Redesigning a minibinder against an archaeal hydrogenase maturation protease, one trial at a time

The target is a hydrogenase maturation protease from Archaea, possibly one domain of it. Enzymes of this family trim the tail of a hydrogenase's large subunit once its nickel is in place.

Target sequence: MRKILVFGNPYLEEDNLAFRLGEKLGKKGFRVEHCTKPDDLLNYELKDVLILDVAKGIDKVEVFDDIDSLEFSVIFSLHDFDLSYFLKLLKETGKVEKVNIIGIPQGYDEEKAVKEIQELIKGLV

The site combines two helical stretches, around Pro38 to Leu42 and Tyr85 to Thr93, with loop residues such as Lys37, His79, Asp80, Asp82 and Lys95. Tyr85, Phe86, Leu89 and Leu90 offer greasy surface; Asp39, Asp82 and Glu92 put negative charge around it.

The binder is an 89-residue minibinder that meets this site with helix 1 and helix 4.

Starting design: DDDDDDDDDDDAEERRIVFILYRFLRGRYPGVQDIYRRFERPGPEEAFEVMEEFVEYLVDNSPSPELAELFREVLRVVRERARRRRRRQ

A model of the two together, with the target as the first chain:
């Protein structure tokens, strides 16, 4: 069972949606760990994890699995770092080859998001 | 120019990497904006100078030695790619 790495600031209401979703997923039996900064990613084998983060520029829960195709139109982690730029750096050094990012629209309904995340995880066999 | 595809690789990669490093750092380390602005739209030579200054800035200002080490690795990889391109041209 893959770990779900959840990004967000639990003390900012506009940036805590992914944190709250992680808690709900944890109660459903998923292995969830919370990350607050990009440095936390250096402690994991990223090919073996799922990254959960709030994203700007999308209107539904989506999976992003190609680091090179991450564009400026989708912005992860609103204030302190842009996850896409960090992952591009990791790819440049060969530290990551494949990643799966589950992006959640800002302000998305929590119950709807949990259901859609569970469906997406089932499809990522 | 012999090959249209190679124009995009000479300066674009180094500028792209500097931009990626800058975008990653700017929110946490405001001093990197001053470094980046000195080299606005850097060419290959200025790009490596900017990357070195970013690494030095991180070493001096970041509690994360793992992050500084990542930047050193990025610099090493980009230098090696640039050397390979020069041998092919």
């Amino acid at each position: 069972m893959r770990k779900i790495l959840v990004f967000g600031n639990p003390y900012l209401e506009e940036d805590n949606l992914a944190f709250r979703l992680g808690e709900k997923l944890g109660k459903k039996g998923f292995r969830v760990e919370h990350c607050t900064k990009p440095d936390d990613l250096l402690n994991y084998e990223l090919k073996d994890v799922l990254i959960l983060d709030v994203a700007k520029g999308i209107d539904k829960v989506e999976v992003f699995d190609d680091i090179d195709s991450l564009e400026f139109s989708v912005i992860f982690s609103l204030h302190d770092f842009d996850l896409s730029y960090f992952l591009k750096l990791l790819k440049e050094t060969g530290k990551v080859e494949k990643v799966n990012i589950i992006g959640i629209p800002q302000g998305y309904d929590e119950e709807k998001a949990v259901k859609e995340i569970q469906e997406l995880i089932k499809g990522l066999v | 120019d012999d090959d249209d595809d190679d124009d995009d690789d000479d300066d674009a990669e180094e500028r792209r990497i500097v931009f990626i490093l800058y975008r990653f750092l700017r929110g946490r380390y405001p001093g990197v904006q001053d470094i980046y602005r000195r080299f606005e739209r850097p060419g290959p030579e200025e790009a490596f100078e900017v990357m070195e200054e970013f690494v030095e800035y991180l070493v001096d200002n970041s509690p994360s030695p793992e992050l500084a080490e990542l930047f050193r690795e990025v610099l090493r990889v980009v230098r090696e790619r640039a050397r390979r391109r020069r041998r092919r041209q």

Structures and outcomes alike are computed: a model predicts each complex and scores its interface, and nothing here is measured. Each trial is compared with the incumbent, the best design so far.

Trial 1 is L25A + R28D, both on helix 1. The binder's Leu25 has no steady contact with the target, while its Arg28 forms a salt bridge with the target's Asp39. By the model's reckoning, the double variant is a weaker binder than the incumbent, so the starting design stays. The model gives neither new side chain a trustworthy position. The likely reason is charge: Asp28 would face Asp39, negative against negative.

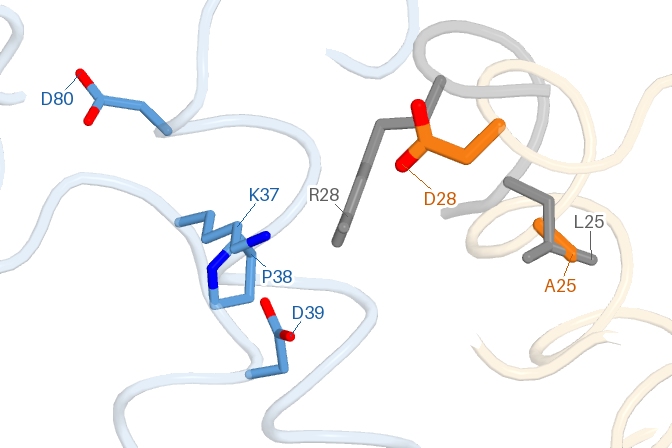
Close-up of L25A + R28D near the target's Lys37, Pro38, Asp39 and Asp80, with the old side chains gray, the new ones orange and the target's residues blue. The close-ups each come from a single predicted structure, whose polar contacts are dashed; the text counts only contacts that most of the models share.

Trial 2 is L21M + F24Y, again on helix 1. The binder's Leu21 packs against the target's Leu89, and its Phe24 nestles among Pro38, Phe81, Phe86 and Leu89. Predicted binding after L21M + F24Y is stronger, and the pair becomes the new incumbent. Met21 keeps the Leu89 contact. Tyr24 still packs on Pro38, Phe86 and Leu89 and adds a hydrogen bond to Asp39. That polar gain on top of retained packing may explain the result, though the two substitutions are not tested apart.

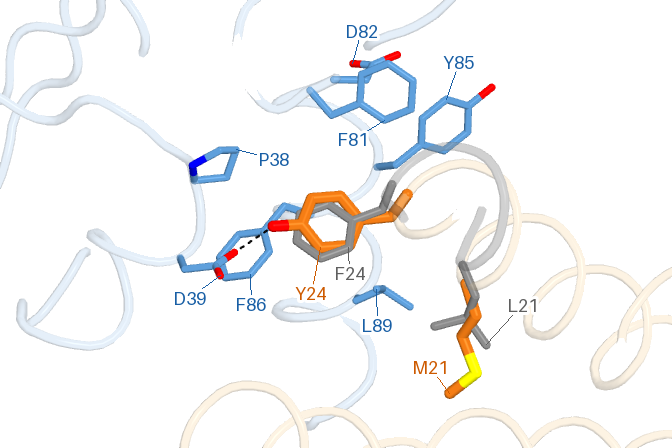
Close-up of L21M + F24Y, with the target's Pro38, Asp39, Phe81, Asp82, Tyr85, Phe86 and Leu89.

Trial 3 is Y24N + R28H + E66L + R81M. In the incumbent, Tyr24 has the contacts just described, Arg28 pairs with Asp39, Glu66 on helix 4 grazes Leu42, and Arg81, also on helix 4, forms a salt bridge with Glu92. Predicted summary for the quadruple variant: a severe setback, and the incumbent stays. The model finds no reliable placement for any of the four. Asn24 is smaller and has no aromatic ring, and Met81 has no charge to offer Glu92; either could contribute, but the trial can't say which matters most.

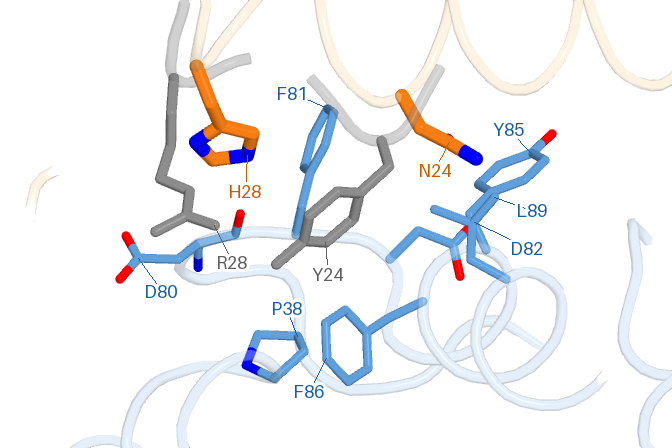
Close-up of Y24N and R28H, laid onto the earlier design's pose, near the target's Pro38, Asp80, Phe81, Asp82, Tyr85, Phe86 and Leu89.

Trial 4 is R28D + E66T. Arg28 holds the salt bridge to the target's Asp39; Glu66 makes only slight contact with Leu42. The R28D + E66T variant should bind the target far less tightly than the incumbent, which is kept. Again there is no dependable pose. Since Glu66 has little contact to lose, the charge reversal at 28 is the likelier culprit, in line with trial 1.

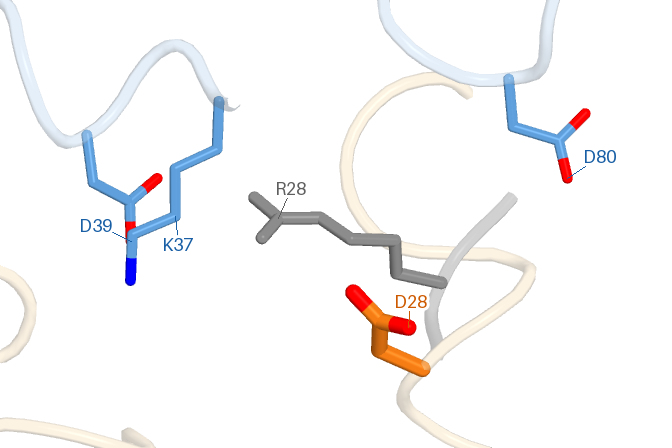
Close-up of R28D, with the target's Lys37, Asp39 and Asp80.

Trial 5 is F19Y + Y24F. Phe19, on helix 1, lightly touches the target's Tyr85, and Tyr24 packs on Pro38, Phe86 and Leu89 while hydrogen bonding to Asp39. The variant's predicted engagement with the target likely remains steady, and with no gain the incumbent stays. Tyr19 finds no lasting contact. Phe24 gives up the hydrogen bond but packs on Pro38, Asp82, Phe86 and Leu89, and the binder's Leu67 loses its contact with Asp39. Aromatic packing at 24 probably counts for more than the hydroxyl.

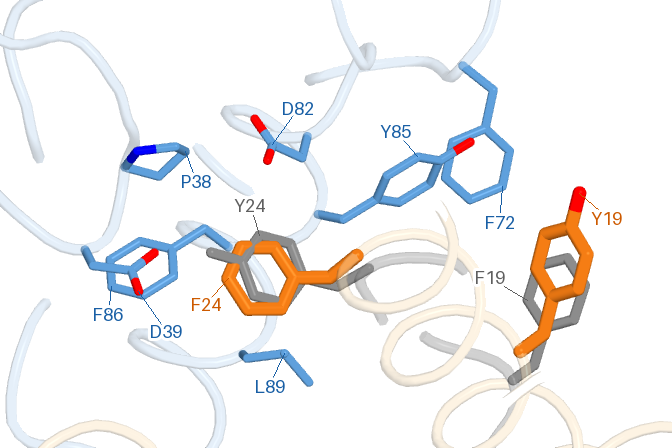
Close-up of F19Y + Y24F, with the target's Pro38, Asp39, Phe72, Asp82, Tyr85, Phe86 and Leu89.

Trial 6 is R23Y + R26K + V74I + R81Y. Arg23 packs on the target's Tyr85, Arg26 has no steady contact, Val74 on helix 4 packs on Leu89 and Glu92, and Arg81 pairs with Glu92. Binding was evaluated by the model for this set, which badly hurt predicted binding; the incumbent stays. No part of the new interface is placed with confidence. Two positive charges are lost, and Tyr81 cannot form the salt bridge with Glu92, which is a plausible but unisolated cause.

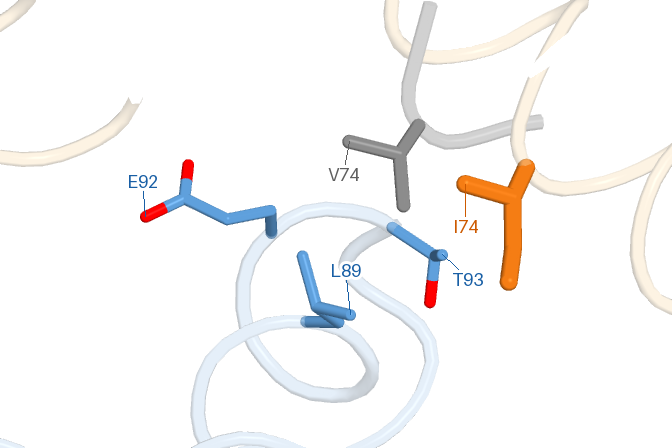
Close-up of V74I, laid onto the earlier design's pose, with the target's Leu89, Glu92 and Thr93.

Trial 7 is Y24H + R28K + E73L + R81H. Tyr24 and Arg28 both engage the target's Asp39, Glu73 on helix 4 packs on Thr93, and Arg81 pairs with Glu92. By the model's reckoning, this is a far weaker binder than the incumbent, which carries on. The model can't settle the new side chains. Lys28 keeps its positive charge, so charge at 28 alone doesn't account for the drop; the smaller, more polar ring at 24 and the weaker charge of His81 are possible contributors.

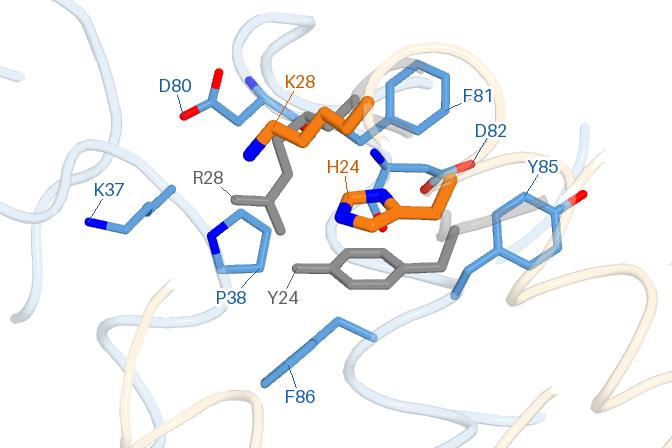
Close-up of Y24H and R28K, laid onto the earlier design's pose, with the target's Lys37, Pro38, Asp80, Phe81, Asp82, Tyr85 and Phe86.

Trial 8 is E66Q + L67I, neighbours on helix 4. Glu66 skims the target's Leu42, and Leu67 packs on Asp39. Predicted binding after E66Q + L67I is about the same, so the incumbent is retained. Gln66 lightly touches Leu42 and Asn43, and Ile67 packs on Asp39 and Phe86. Both swaps keep size nearly constant, which probably explains the small effect.

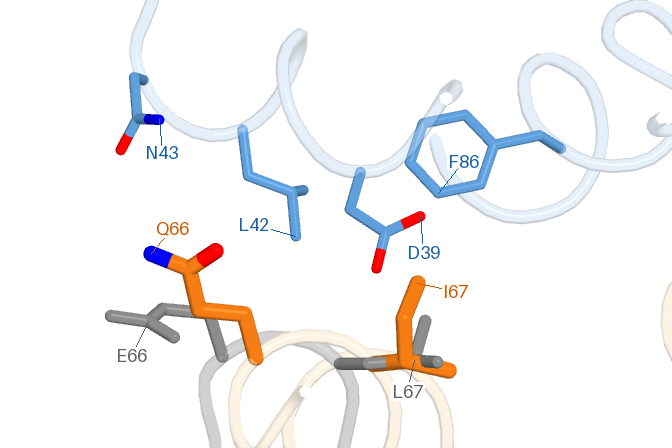
Close-up of E66Q + L67I, with the target's Asp39, Leu42, Asn43 and Phe86.

Trial 9 is Y24E + S64K. Tyr24 packs on the target's Pro38, Phe86 and Leu89 and hydrogen bonds to Asp39; Ser64, in a loop, has only a faint contact with Asp39. The Y24E + S64K variant should, on the model's prediction, bind the target much less tightly than the incumbent, which remains. Neither residue gets a believable position. Glu24 would bring negative charge to a spot that is greasy and borders Asp39, a likely reason, though Lys64 changes too.

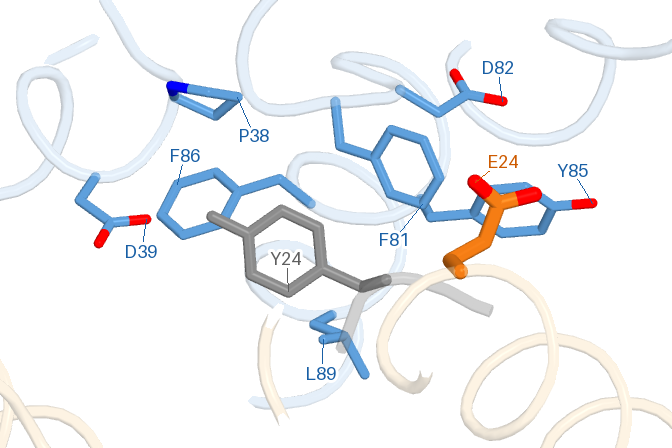
Close-up of Y24E, laid onto the earlier design's pose, with the target's Pro38, Asp39, Phe81, Asp82, Tyr85, Phe86 and Leu89.

Trial 10 is I17V + R81Q. Ile17 on helix 1 packs on the target's Glu92, and Arg81 on helix 4 forms a salt bridge with the same residue. Predicted summary for I17V + R81Q: a large setback, leaving the incumbent in place. The pose is not resolved with confidence. Val17 is only slightly smaller than Ile, so the lost charge at 81 looks like the heavier blow, but the pair isn't separated.

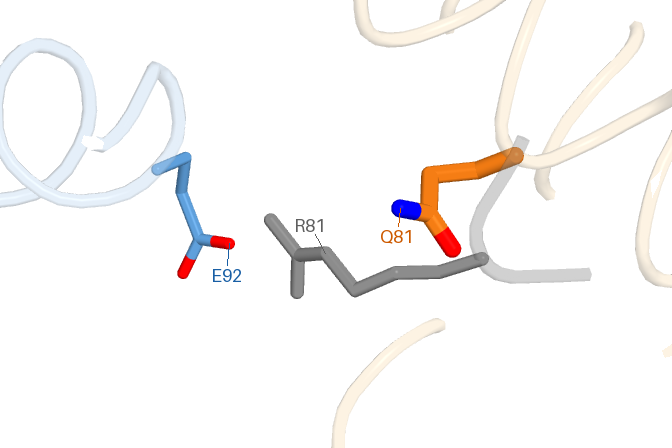
Close-up of R81Q, laid onto the earlier design's pose, with the target's Glu92.

Trial 11 is L70I + E73D + V74S + R81Q, all on helix 4. Leu70 packs on the target's Phe86 and Leu90, Glu73 on Thr93, and Val74 on Leu89 and Glu92, while Arg81 pairs with Glu92. The variant's predicted engagement with the target likely fades sharply, and the incumbent stays. No new contact can be trusted. Ser74 is small and polar beside Leu89, and Gln81 again lacks the charge, so losses in packing and charge may add up.

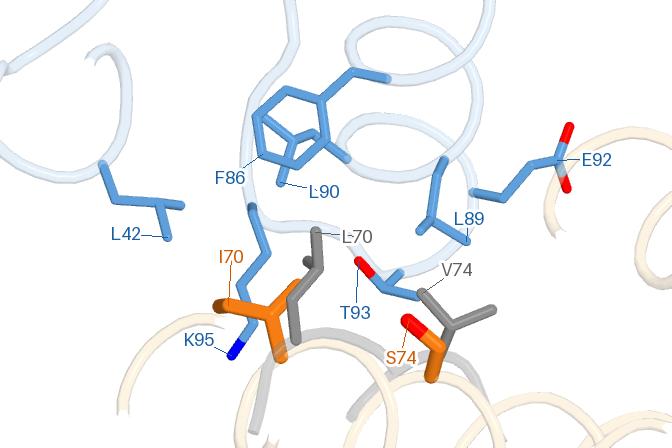
Close-up of L70I and V74S, with the target's Leu42, Phe86, Leu89, Leu90, Glu92, Thr93 and Lys95.

Trial 12 is I20M + G27R + D60R + L70F. Ile20 packs on the target's Tyr85 and Leu89, Leu70 on Phe86 and Leu90; Gly27 on helix 1 and Asp60 on helix 3 have no steady contact. Binding was evaluated by the model for the four together, which helped predicted binding, and they become part of the new incumbent. Met20 packs on Tyr85, Lys88 and Leu89, Arg27 on His79, and Phe70 on Leu42, Phe86, Leu89, Leu90 and Thr93. Arg60 still touches nothing, and Arg28 now sits near the like-charged Lys37. The broader greasy contact of Phe70 is a likely source of the gain, but no trial isolates it.

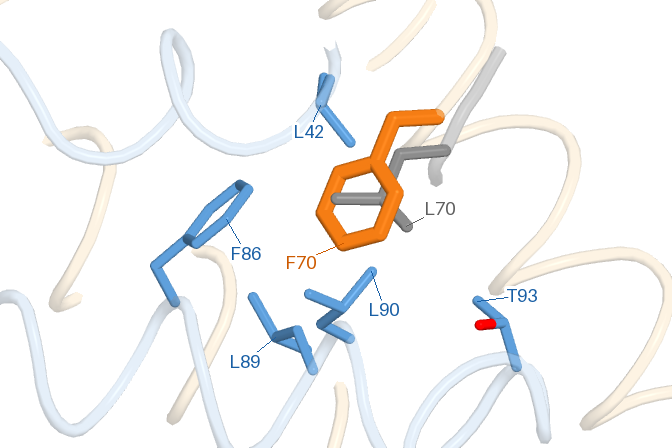
Close-up of L70F, with the target's Leu42, Phe86, Leu89, Leu90 and Thr93.

Trial 13 is F19Q + R27W + L67Q + E73V. Phe19 packs on the target's Tyr85, Arg27 on His79, Leu67 on Asp39 and Glu73 on Thr93. Predicted binding after these four is far weaker, and the incumbent stays. The model offers no firm pose. Gln at 19 and 67 replaces greasy side chains with polar ones, which may cost packing; the separate shares are unknown.

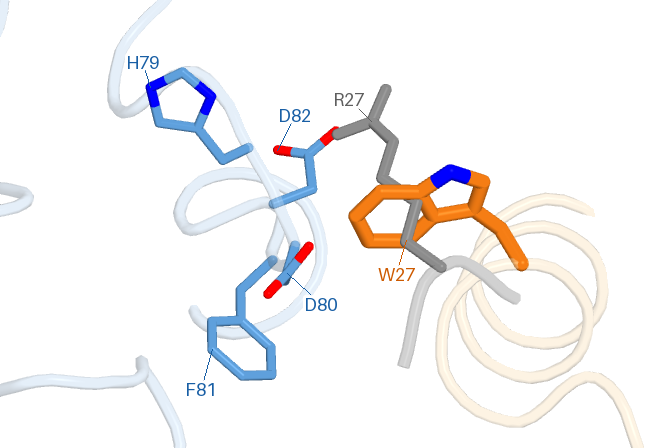
Close-up of R27W, laid onto the earlier design's pose, with the target's His79, Asp80, Phe81 and Asp82.

Trial 14 is R23V + R28D. Arg23 packs on and hydrogen bonds to the target's Tyr85; Arg28 pairs with Asp39 and packs on Lys37, despite the like charge there. By the model's reckoning, the R23V + R28D variant is a much weaker binder than the incumbent, which is kept. The new side chains have no credible placement. Val23 cannot hydrogen bond through its side chain, and Asp28 again meets Asp39 with the same charge, so both changes may hurt.

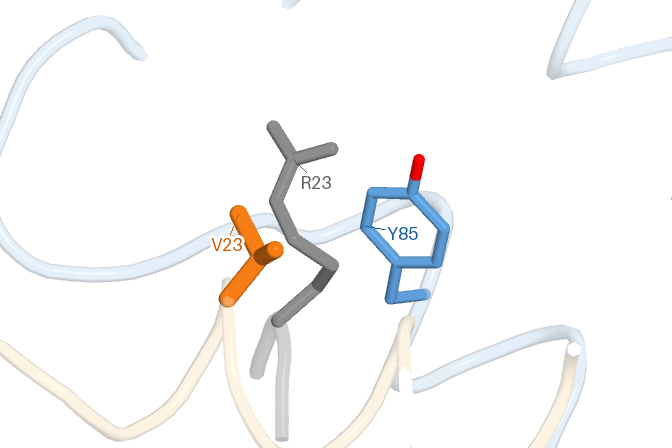
Close-up of R23V, laid onto the earlier design's pose, with the target's Tyr85.

Trial 15 is M20F + R27E + F70W + V74N. Met20 packs on the target's Tyr85, Lys88 and Leu89, Arg27 on His79, Phe70 on its five neighbours from Leu42 to Thr93, and Val74 on Leu89. Predicted summary for this set: a severe setback, with the incumbent unchanged. Nothing is confidently posed. Trp70 is bulkier than Phe and Asn74 is polar against Leu89; either could disturb the packing, but the contacts don't settle it.

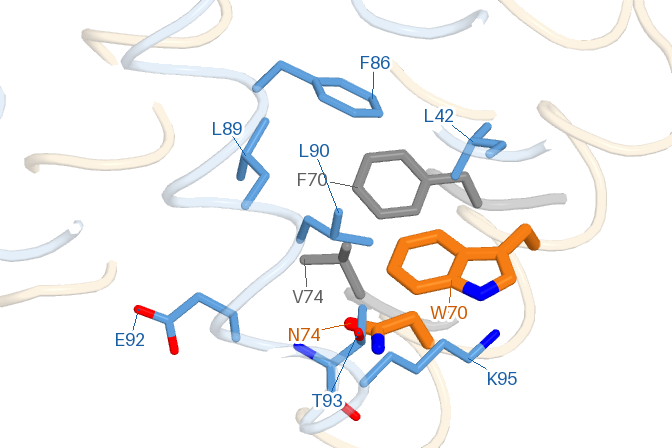
Close-up of F70W and V74N, laid onto the earlier design's pose, with the target's Leu42, Phe86, Leu89, Leu90, Glu92, Thr93 and Lys95.

Trial 16 is F19S + R28Y. Phe19 packs on the target's Tyr85, and Arg28 pairs with Asp39 while packing on Lys37. The F19S + R28Y variant should, by prediction, bind the target less tightly than the incumbent, which stays. Ser19 reaches nothing steadily. Tyr28 packs on Lys37, Pro38 and Asp82 and hydrogen bonds to Asp82, while Val74 loses Leu89. The new contacts at 28 apparently don't repay the lost salt bridge and the lost ring at 19.

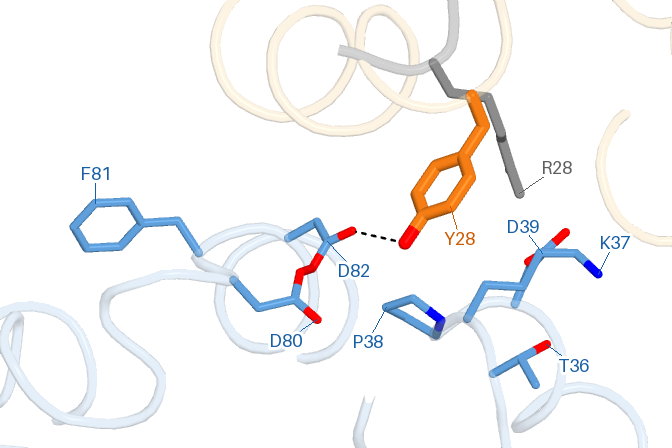
Close-up of R28Y, with the target's Thr36, Lys37, Pro38, Asp39, Asp80, Phe81 and Asp82.

Trial 17 is F70V + F71R, side by side on helix 4. Phe70 packs on the target's Leu42, Phe86, Leu89, Leu90 and Thr93, and Phe71 on Leu89. The variant's predicted engagement with the target likely fades badly, and the incumbent stands. The model commits to no pose. Val70 covers less surface and Arg71 puts charge where a greasy ring met Leu89, so lost packing is the probable cause.

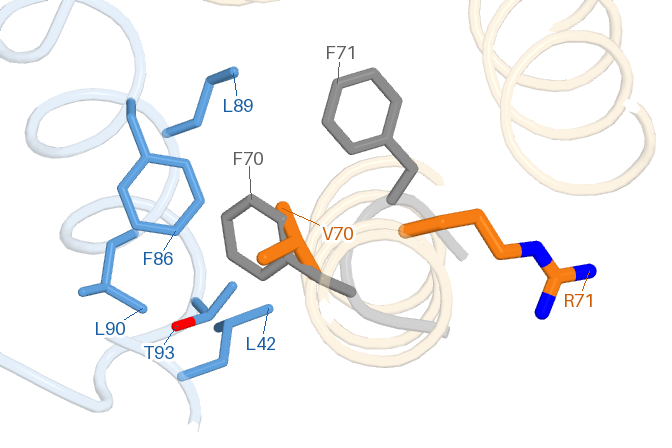
Close-up of F70V + F71R, laid onto the earlier design's pose, with the target's Leu42, Phe86, Leu89, Leu90 and Thr93.

The best design overall is therefore the one from trial 12, which carries I20M + L21M + F24Y + G27R + D60R + L70F relative to the start. It is predicted to bind far better than the starting design, with a confidently modelled interface.

Final design: DDDDDDDDDDDAEERRIVFMMYRYLRRRYPGVQDIYRRFERPGPEEAFEVMEEFVEYLVRNSPSPELAEFFREVLRVVRERARRRRRRQ

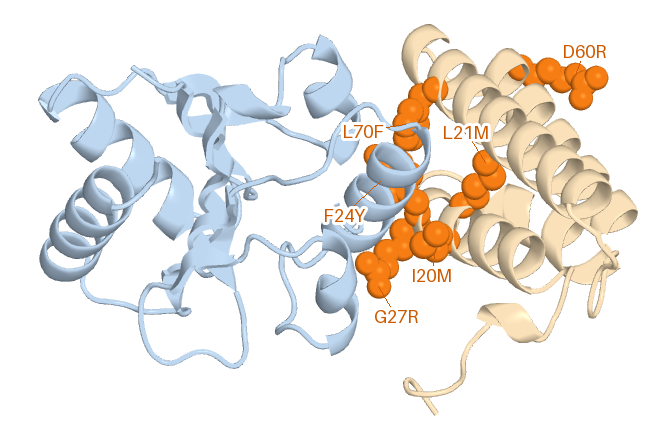
The whole final complex, with the target pale blue, the binder pale orange and the side chains that differ from the start shown as orange spheres.

What this target wants, as far as the predictions favor anything, is a greasy core ringed by well-placed positive charge. On helix 4, position 70 favors a large flat side chain: Phe arrives with a gain, while Ile, Val and Trp appear only in losing sets. Phe71 and Val74 support it against Leu89, and polar or charged replacements there always come with losses. On helix 1, position 24 favors an aromatic ring, with Tyr and Phe close to equal; Asn, His and Glu all appear in heavy losses. Met is accepted at 20 and 21, and Phe19 tolerates Tyr but not, it seems, Ser or Gln.

For charge, keep Arg28 facing Asp39 and Arg81 facing Glu92. Asp at 28 fares poorly in all three of its trials, and every replacement of Arg81 sits in a much weaker variant, though always alongside other changes. Arg23 beside Tyr85 also looks worth keeping. Positions 66 and 67 are more forgiving of close matches such as Gln and Ile. Avoid adding negative charge near Asp39, and avoid trading greasy side chains for polar ones over Leu89. Most of these substitutions were tried in groups, so single-residue tests would be the natural way to firm up the lessons.